# Shaping a nanobody against a Trm112 family protein

The starting design is a 125-residue nanobody, modelled against a Trm112 family protein from a Xanthomonadales bacterium, possibly just one domain of it.

Target: MDRRLLEILCCPATRVALRPVDREGLDRLNQQIRQGDVRRIDGAVQVDDLQEALITVDAQRIYRIDDGIPVLLADEGIAGSQFPEFR

Starting nanobody: QVQLQESGGGLVQAGGSLRLSCAASGHGIRILVAGWFRQAPGKEREFVGAINWDTGSTSYADSVKDRFTISRDNAKNTVYLEMNNLKPEDTAVYYCAALMLIYEGGIVKSTKLYWGQGTQVTVSS

The two are predicted to dock like this:
Amino acid sequence: MDRRLLEILCCPATRVALRPVDREGLDRLNQQIRQGDVRRIDGAVQVDDLQEALITVDAQRIYRIDDGIPVLLADEGIAGSQFPEFR
Amino acid sequence: QVQLQESGGGLVQAGGSLRLSCAASGHGIRILVAGWFRQAPGKEREFVGAINWDTGSTSYADSVKDRFTISRDNAKNTVYLEMNNLKPEDTAVYYCAALMLIYEGGIVKSTKLYWGQGTQVTVSS
């Protein structure tokens, strides 16, 4: 997906701007996903590693990117409170 | 079936104005962001501008800033590109693109990026 479109996206729930999660952050996310410790806002356990992710600039919500397309579904996000290091 | 349909292209003299429309059709869609791209002969496709559907916030390429305006009509699922003070270098095929949430049976099923087929804008000197 074109980066210029990504840069104007906002969180579907809070309208706060989004930024990409860097490689270090993504590795930390995936480590906790493999441990079974990560839940989506809808209560589902995140099972698969994320390929890429977006995070709100206030670090409150994380959204996965599947095959280059951000999954901007409010209930399928991951609460950033599980990852205080992203602040 | 979801489709984007551009319209409003054509031939215009330099210094003139033109308004492009891009209507999204299909059931169970919600636009998140929509934008315009263009491709001139012999060049790669380039970004023109985009609008966040919920906030109305816009962003533009430097080459068109202050001359082009993007707006949208929520009720018609339509994004517009108003082009003013057109120059021969604005000659291109203009494409719209939209990132959408797709609903099936009232359930959100996916997020997808759609492209229109393009509309020709020719600016004569």
């Amino acid at each position: 997906m074109d980066r210029r479109l990504l840069e104007i996206l906002c969180c579907p729930a809070t309208r706060v701007a989004l930024r990409p999660v860097d490689r270090e952050g993504l590795d930390r996310l995936n480590q906790q996903i493999r441990q079974g410790d990560v839940r989506r806002i809808d209560g589902a356990v995140q099972v698969d590693d994320l390929q890429e992710a977006l995070i709100t600039v206030d670090a409150q919500r994380i959204y996965r990117i599947d095959d280059g397309i951000p999954v901007l579904l409010a209930d399928e996000g991951i609460a950033g409170s599980q990852f205080p290091e992203f602040r | 079936q979801v489709q984007l349909q551009e319209s409003g292209g054509g031939l215009v003299q330099a210094g003139g104005s033109l308004r492009l429309s891009c209507a999204a059709s299909g059931h169970g869609i919600r636009i998140l962001v929509a934008g315009w791209f263009r491709q001139a002969p012999g060049k790669e496709r380039e970004f023109v501008g985009a609008i966040n559907w919920d906030t109305g916030s816009t962003s533009y390429a430097d080459s068109v800033k202050d001359r082009f305006t993007i707006s949208r009509d929520n009720a018609k699922n339509t994004v517009y590109l108003e082009m003013n003070n057109l120059k021969p270098e604005d000659t291109a095929v203009y494409y719209c693109a939209a990132l959408m949430l797709i609903y099936e049976g009232g359930i959100v099923k996916s997020t997808k990026l759609y492209w229109g087929q393009g509309t020709q804008v020719t600016v004569s000197s």

Residues are numbered sequentially along each chain, not by an antibody scheme. The nanobody's framework residues Phe37 and Phe47 rest against the target's Asp2, Arg4 and Leu5, at and around an N-terminal helix. From CDR1 and CDR2, Val33 and Ala50 meet target Ile8, whose backbone forms a hydrogen bond with binder Asn52, while Leu32 reaches target Leu72. In CDR3, Leu99 covers target Met1 and Leu9, Val108 meets Leu73, and Leu113 meets Ile69.

Every structure and binding effect here is a computed guess, presumably reasonable but never measured. Each step makes one or more swaps in the incumbent, the best design so far.

## Step 1

Problem: What does S57P+L101Y+L113N do to the starting design?

Solution: The modelled interaction gets much weaker, and no reliable pose emerges. Binder Ser57 and Leu101 only graze the target, whereas Leu113 lies against its Ile69. Polar asparagine may suit that greasy neighbor poorly, and proline may strain CDR2, but the swaps cannot be judged separately. The start remains the incumbent.

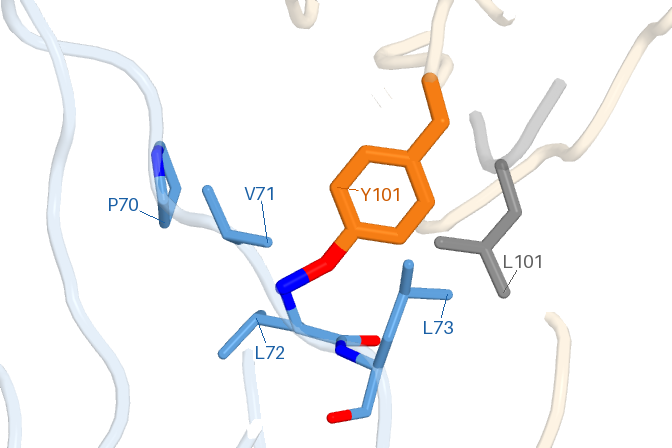
L101Y near target Pro70, Val71, Leu72 and Leu73, with the old side chain gray, the new one orange and target residues blue. The close-ups each come from a single predicted structure, whose polar contacts are dashed; the text follows the consensus of the predictions, so the two can differ.

## Step 2

Problem: How does N52R+D54Q fare in CDR2?

Solution: It underperforms badly in silico and is dropped. In the incumbent, Asn52 bonds to the target's Ile8 backbone and Asp54 brushes its Arg15; the variant cannot be placed with confidence. Adding positive charge and removing negative charge near an arginine is a plausible cause.

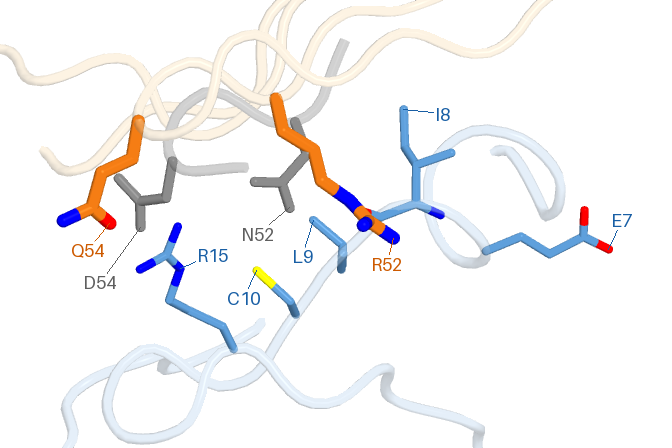
N52R and D54Q with target Ile8, Leu9, Cys10 and Arg15.

## Step 3

Problem: What follows from I51K+D54N+L101K?

Solution: The predicted effect is strongly negative, so the start stays. The original residues lightly touch target Ile8, Arg15 and the Leu72–Leu73 pair, respectively. With no trustworthy pose, one can only suspect that lysines are poor substitutes in hydrophobic surroundings, or that the acid is missed.

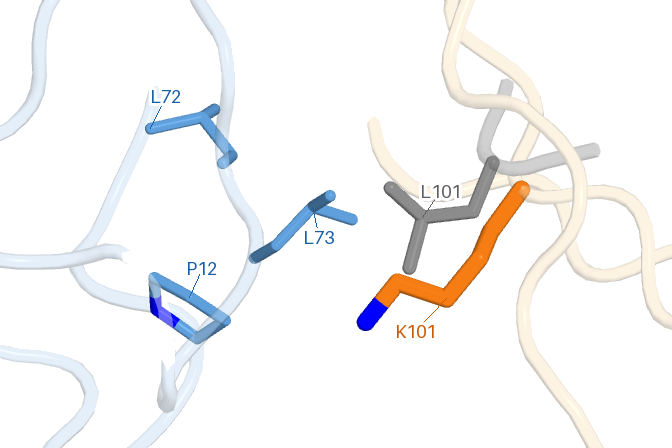
L101K, laid onto the earlier design's pose, beside target Pro12, Leu72 and Leu73.

## Step 4

Problem: What happens with K109R+L113F in CDR3?

Solution: The modelled interaction gets stronger, and this becomes the incumbent. Where Leu113 meets target Ile69, the larger Phe113 also reaches Met1 and Leu5. Arg109 skims target Leu73, where lysine had no lasting contact, and binder Leu99 gains Pro70. Fuller hydrophobic coverage may help, though neither swap is tested alone.

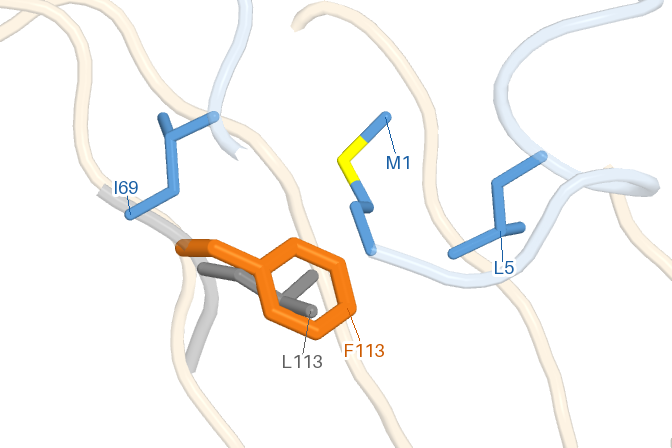
L113F with target Met1, Leu5 and Ile69.

## Step 5

Problem: What does V108P do by itself?

Solution: It outperforms the incumbent by a wide margin in silico and replaces it. Pro108 touches target Leu73 less than valine does. Elsewhere, binder Asp54 settles against target Arg15, and a backbone hydrogen bond between binder Tyr60 and target Arg4 disappears. These contacts hardly explain the gain; proline may hold CDR3 in a useful shape.

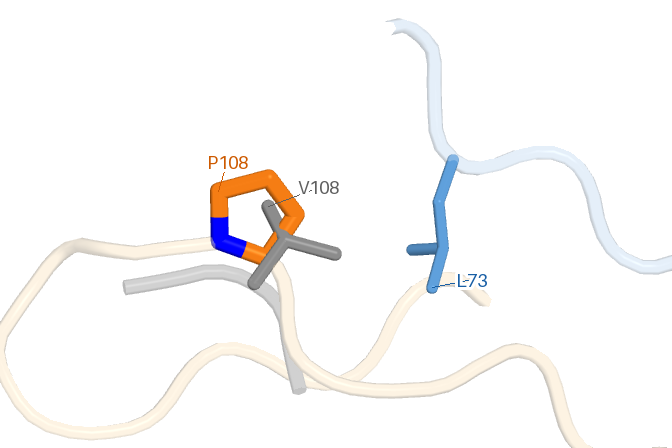
V108P beside target Leu73.

## Step 6

Problem: How does G35Y in CDR1 turn out?

Solution: The predicted effect is large and negative, and glycine is kept. Gly35 scarcely reaches target Leu5, while tyrosine presses against it and bonds to its backbone. Binder Phe47 gains Leu5 too, but Val33 loses it, Phe37 loses target Asp2, and Leu99 loses Met1. The ring probably wedges apart surfaces that already fit.

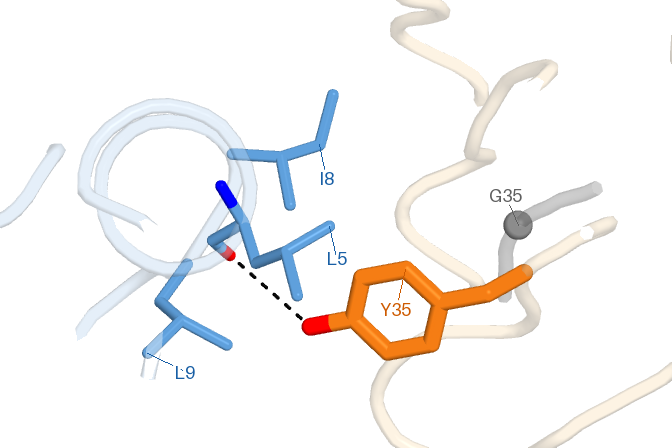
G35Y with target Leu5, Ile8 and Leu9.

## Step 7

Problem: What comes of N52Q+T55W+S57L in CDR2?

Solution: The predicted effect is positive, and all three swaps carry forward. Gln52 trades the hydrogen bond to target Ile8's backbone for close contact with Ile8 and Cys10. Thr55 only grazes Cys10, but Trp55 lies against target Arg15 and bonds to its backbone. Leu57 covers Ile8 better than serine, and binder Phe47 and Ala50 gain target Leu5. Aromatic rings often pair well with arginine, but the credit belongs to the set.

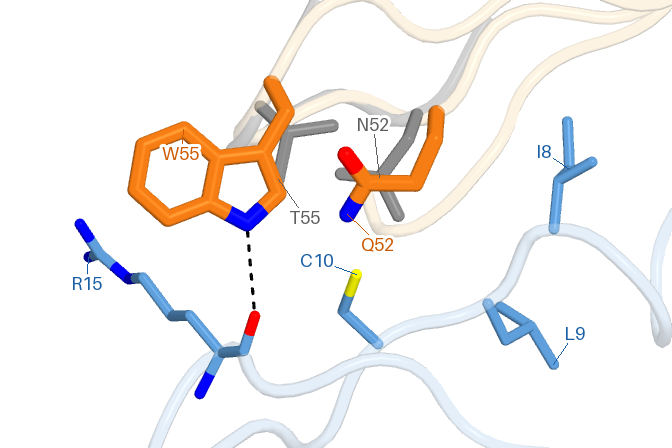
N52Q and T55W with target Ile8, Leu9, Cys10 and Arg15.

## Step 8

Problem: Where does D54E+L101Y lead?

Solution: To a much weaker modelled interaction, leaving the incumbent in place. Asp54 forms a salt bridge with target Arg15, but the longer Glu54 finds no steady partner, so charge alone seems insufficient. Tyr101 improves on leucine's light touch, lying against target Leu72 and Leu73 and bonding to Leu72's backbone. Binder Thr111 gains a bond to target Pro70's backbone, yet Arg30 loses its bond to Pro12, and Phe47 and Ala50 leave Leu5.

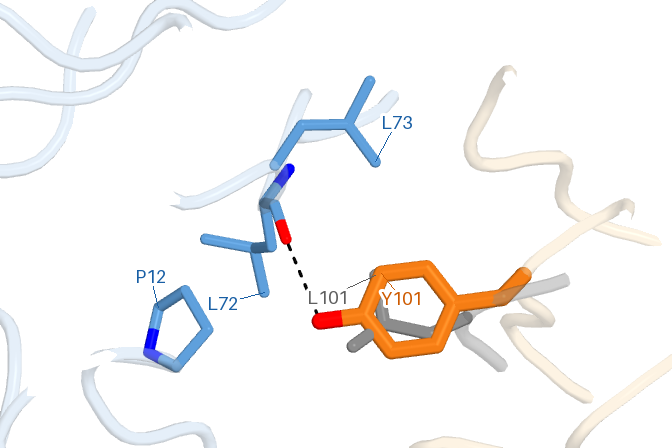
L101Y with target Pro12, Leu72 and Leu73.

## Step 9

Problem: What is the effect of D54R+P108I?

Solution: The pair heavily underperforms in silico and is discarded. No dependable pose is found. Arginine replaces the salt-bridge partner of target Arg15 with a like charge, while isoleucine removes the helpful proline near target Leu73. Either could be responsible.

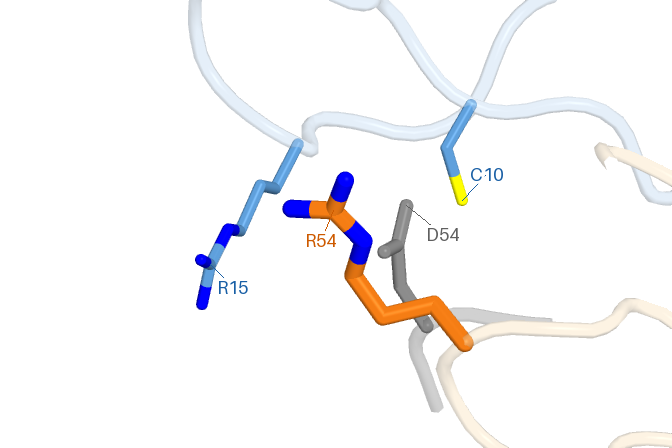
D54R near target Cys10 and Arg15.

## Step 10

Problem: What happens when Q52N+F113L restores two starting residues?

Solution: The modelled interaction is about the same, and the incumbent holds. Asn52 gives up target Cys10 but recovers the bond to Ile8's backbone. Leu113 keeps target Met1 and Ile69 without reaching Leu5. Binder Phe47 and Ala50 also lose Leu5, Leu57 loses Ile8, and Leu101 gains Leu72. Apparently neither Gln52 nor Phe113 is essential here.

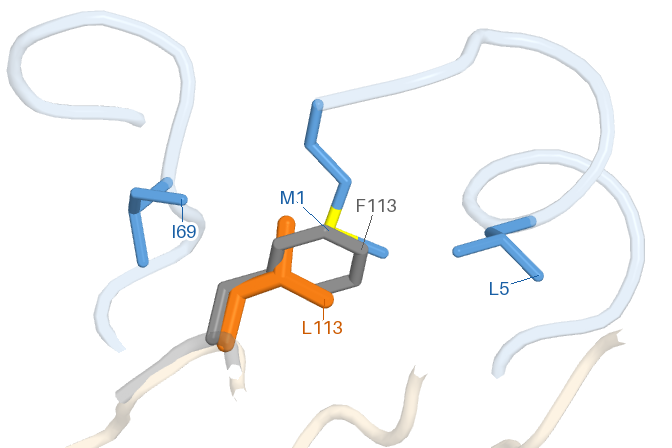
F113L with target Met1, Leu5 and Ile69.

## Step 11

Problem: How does A50L fare, facing the target's helix?

Solution: Predicted binding weakens sharply, so alanine stays. Ala50 meets target Leu5, and leucine extends that contact to Arg4 and Ile8. Binder Leu101 gains target Leu72 while Phe47 loses Leu5. The contacts do not clearly explain the drop, but extra bulk may crowd the helix.

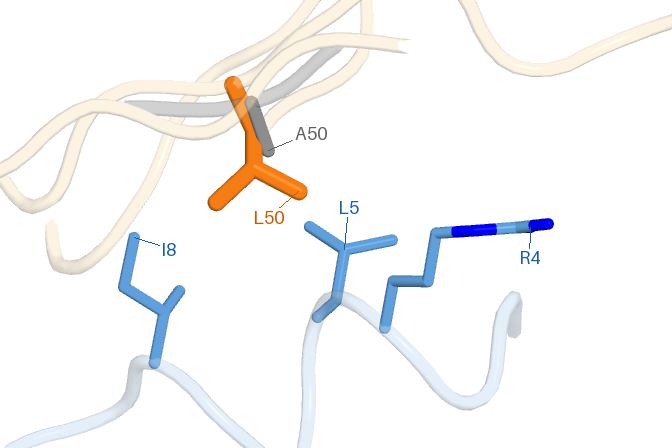
A50L with target Arg4, Leu5 and Ile8.

## Step 12

Problem: What does V33P+A50S+L99Y bring?

Solution: A strongly negative predicted effect, and the variant is set aside without a credible pose. In the incumbent these three residues together cover target Met1, Leu5, Ile8, Leu9 and Pro70. New hydroxyl groups and a backbone-restricting proline may disrupt this hydrophobic center, though blame cannot be divided.

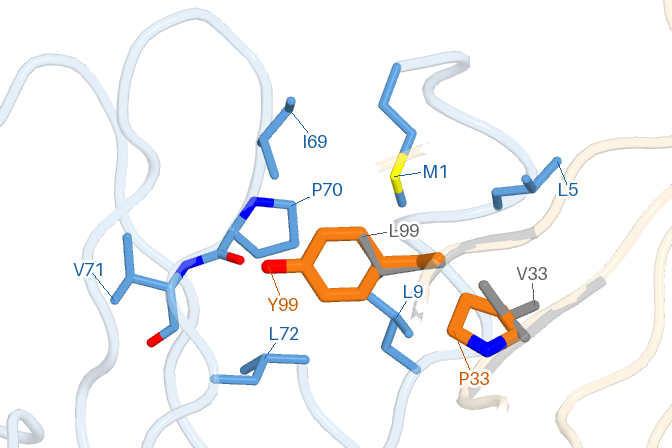
L99Y and V33P, laid onto the earlier design's pose, with target Met1, Leu5, Leu9, Ile69, Pro70 and Leu72.

## Step 13

Problem: What does Q52V do alone?

Solution: It underperforms by a large margin in silico and is not kept. Valine retains target Ile8 but loses Cys10; binder Phe47 and Ala50 slip off Leu5, and Leu57 off Ile8. Step 10 tolerates those same losses with asparagine, so valine's branched shape or inability to hydrogen-bond through its side chain may be the difference.

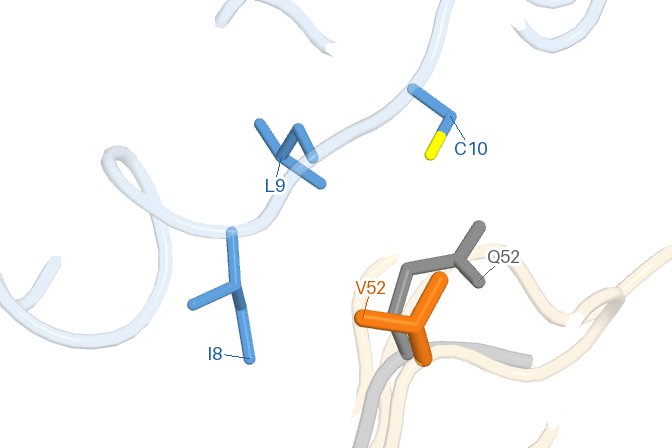
Q52V with target Ile8, Leu9 and Cys10.

## Step 14

Problem: And what does Q52N do alone?

Solution: The predicted effect is essentially neutral, so Gln52 remains. Asparagine stays against target Ile8 and exchanges the Cys10 contact for a bond to Ile8's backbone. Either amide seems to serve, which suggests that step 7 owes its gain mostly to Trp55, Leu57 or both.

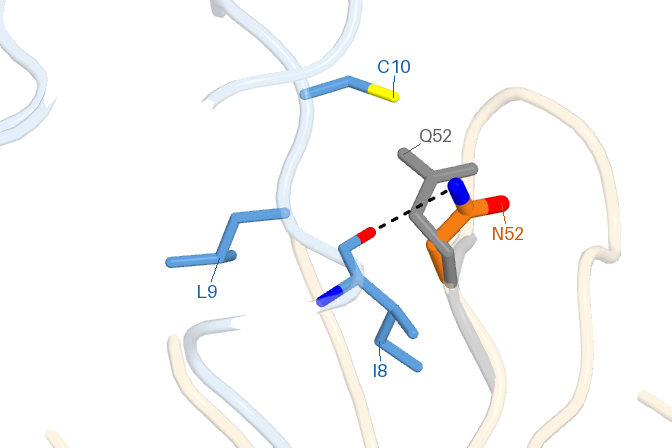
Q52N with target Ile8, Leu9 and Cys10.

## Step 15

Problem: How does R30Y+L99F compare with the incumbent?

Solution: Its modelled interaction is far weaker, and both swaps are dropped. Arg30 bonds to the backbone of target Pro12, despite sitting near the like-charged Arg15; Tyr30 makes no lasting contact. Phe99 adds target Ile69 and Leu72 to leucine's partners, but binder Thr111 rearranges along Pro70 and Leu72, and Phe47 and Ala50 leave Leu5. The lost bond or crowding by the ring could be the cause.

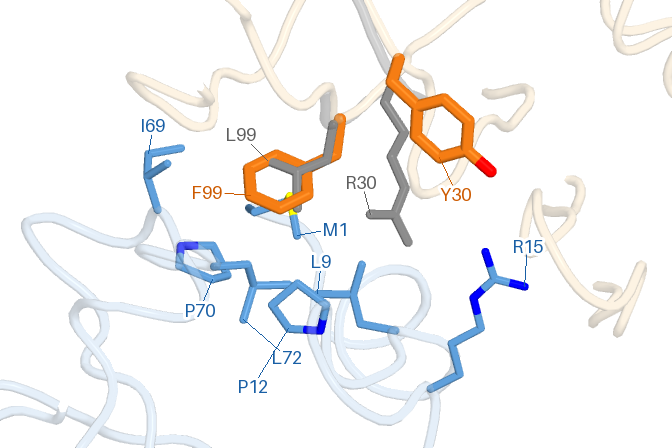
L99F and R30Y with target Met1, Leu9, Pro12, Arg15, Ile69, Pro70 and Leu72.

## Step 16

Problem: What results from S59L+S110W?

Solution: The variant ties with the incumbent in silico and is not adopted. Leu59 rests on target Arg4 and Ile8, where serine only skims Ile8. Trp110, like serine, merely brushes target Leu73. Binder Leu101 gains Leu72 and Phe47 loses Leu5. Bulk appears tolerated at these positions, without a net benefit.

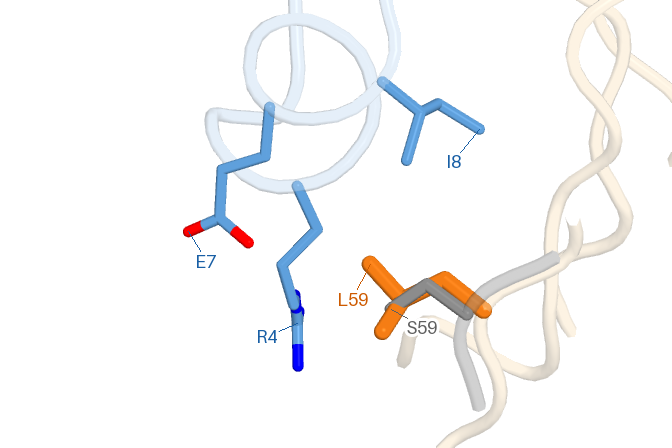
S59L with target Arg4, Glu7 and Ile8.

## What this target wants

The best design is the one from step 7, carrying N52Q+T55W+S57L+V108P+K109R+L113F. It far outperforms the start in silico, with a confidently predicted interface.

Final nanobody: QVQLQESGGGLVQAGGSLRLSCAASGHGIRILVAGWFRQAPGKEREFVGAIQWDWGLTSYADSVKDRFTISRDNAKNTVYLEMNNLKPEDTAVYYCAALMLIYEGGIPRSTKFYWGQGTQVTVSS

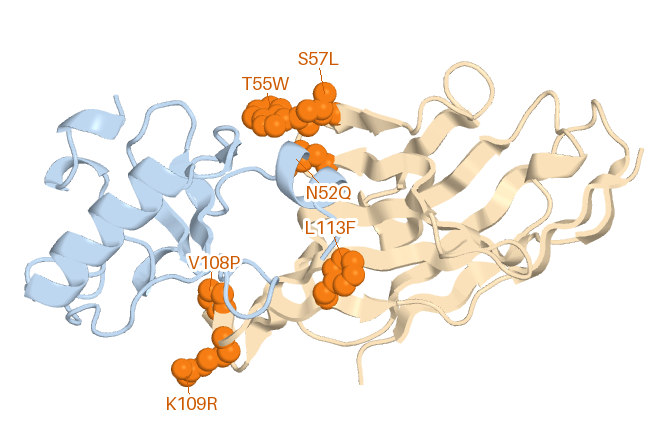
The final complex, with the target pale blue, the binder pale orange and side chains that differ from the start as orange spheres.

The predictions favor a close hydrophobic fit over the target's Met1, Leu5, Ile8 and Leu9, supplied by binder Val33, Phe37, Phe47, Leu57, Leu99 and phenylalanine or leucine at 113. Binder Leu32, Leu99 and Thr111 extend it to the loop holding target Pro70 and Leu72. Positions 35 and 50 do best small, position 52 with an amide, and position 108 with proline.

Around target Pro12 and Arg15, they favor keeping binder Arg30 for its backbone bond, Asp54 for its salt bridge and Trp55 for its broad ring, although none is tested alone.

The predictions argue against bulk at 35 or 50 and valine at 52. Less certainly, because these swaps come in combinations, they disfavor aromatics at 99, tyrosine or lysine at 101, and any tested replacement of Asp54. Extra contacts made by one side chain do not by themselves mean stronger predicted binding.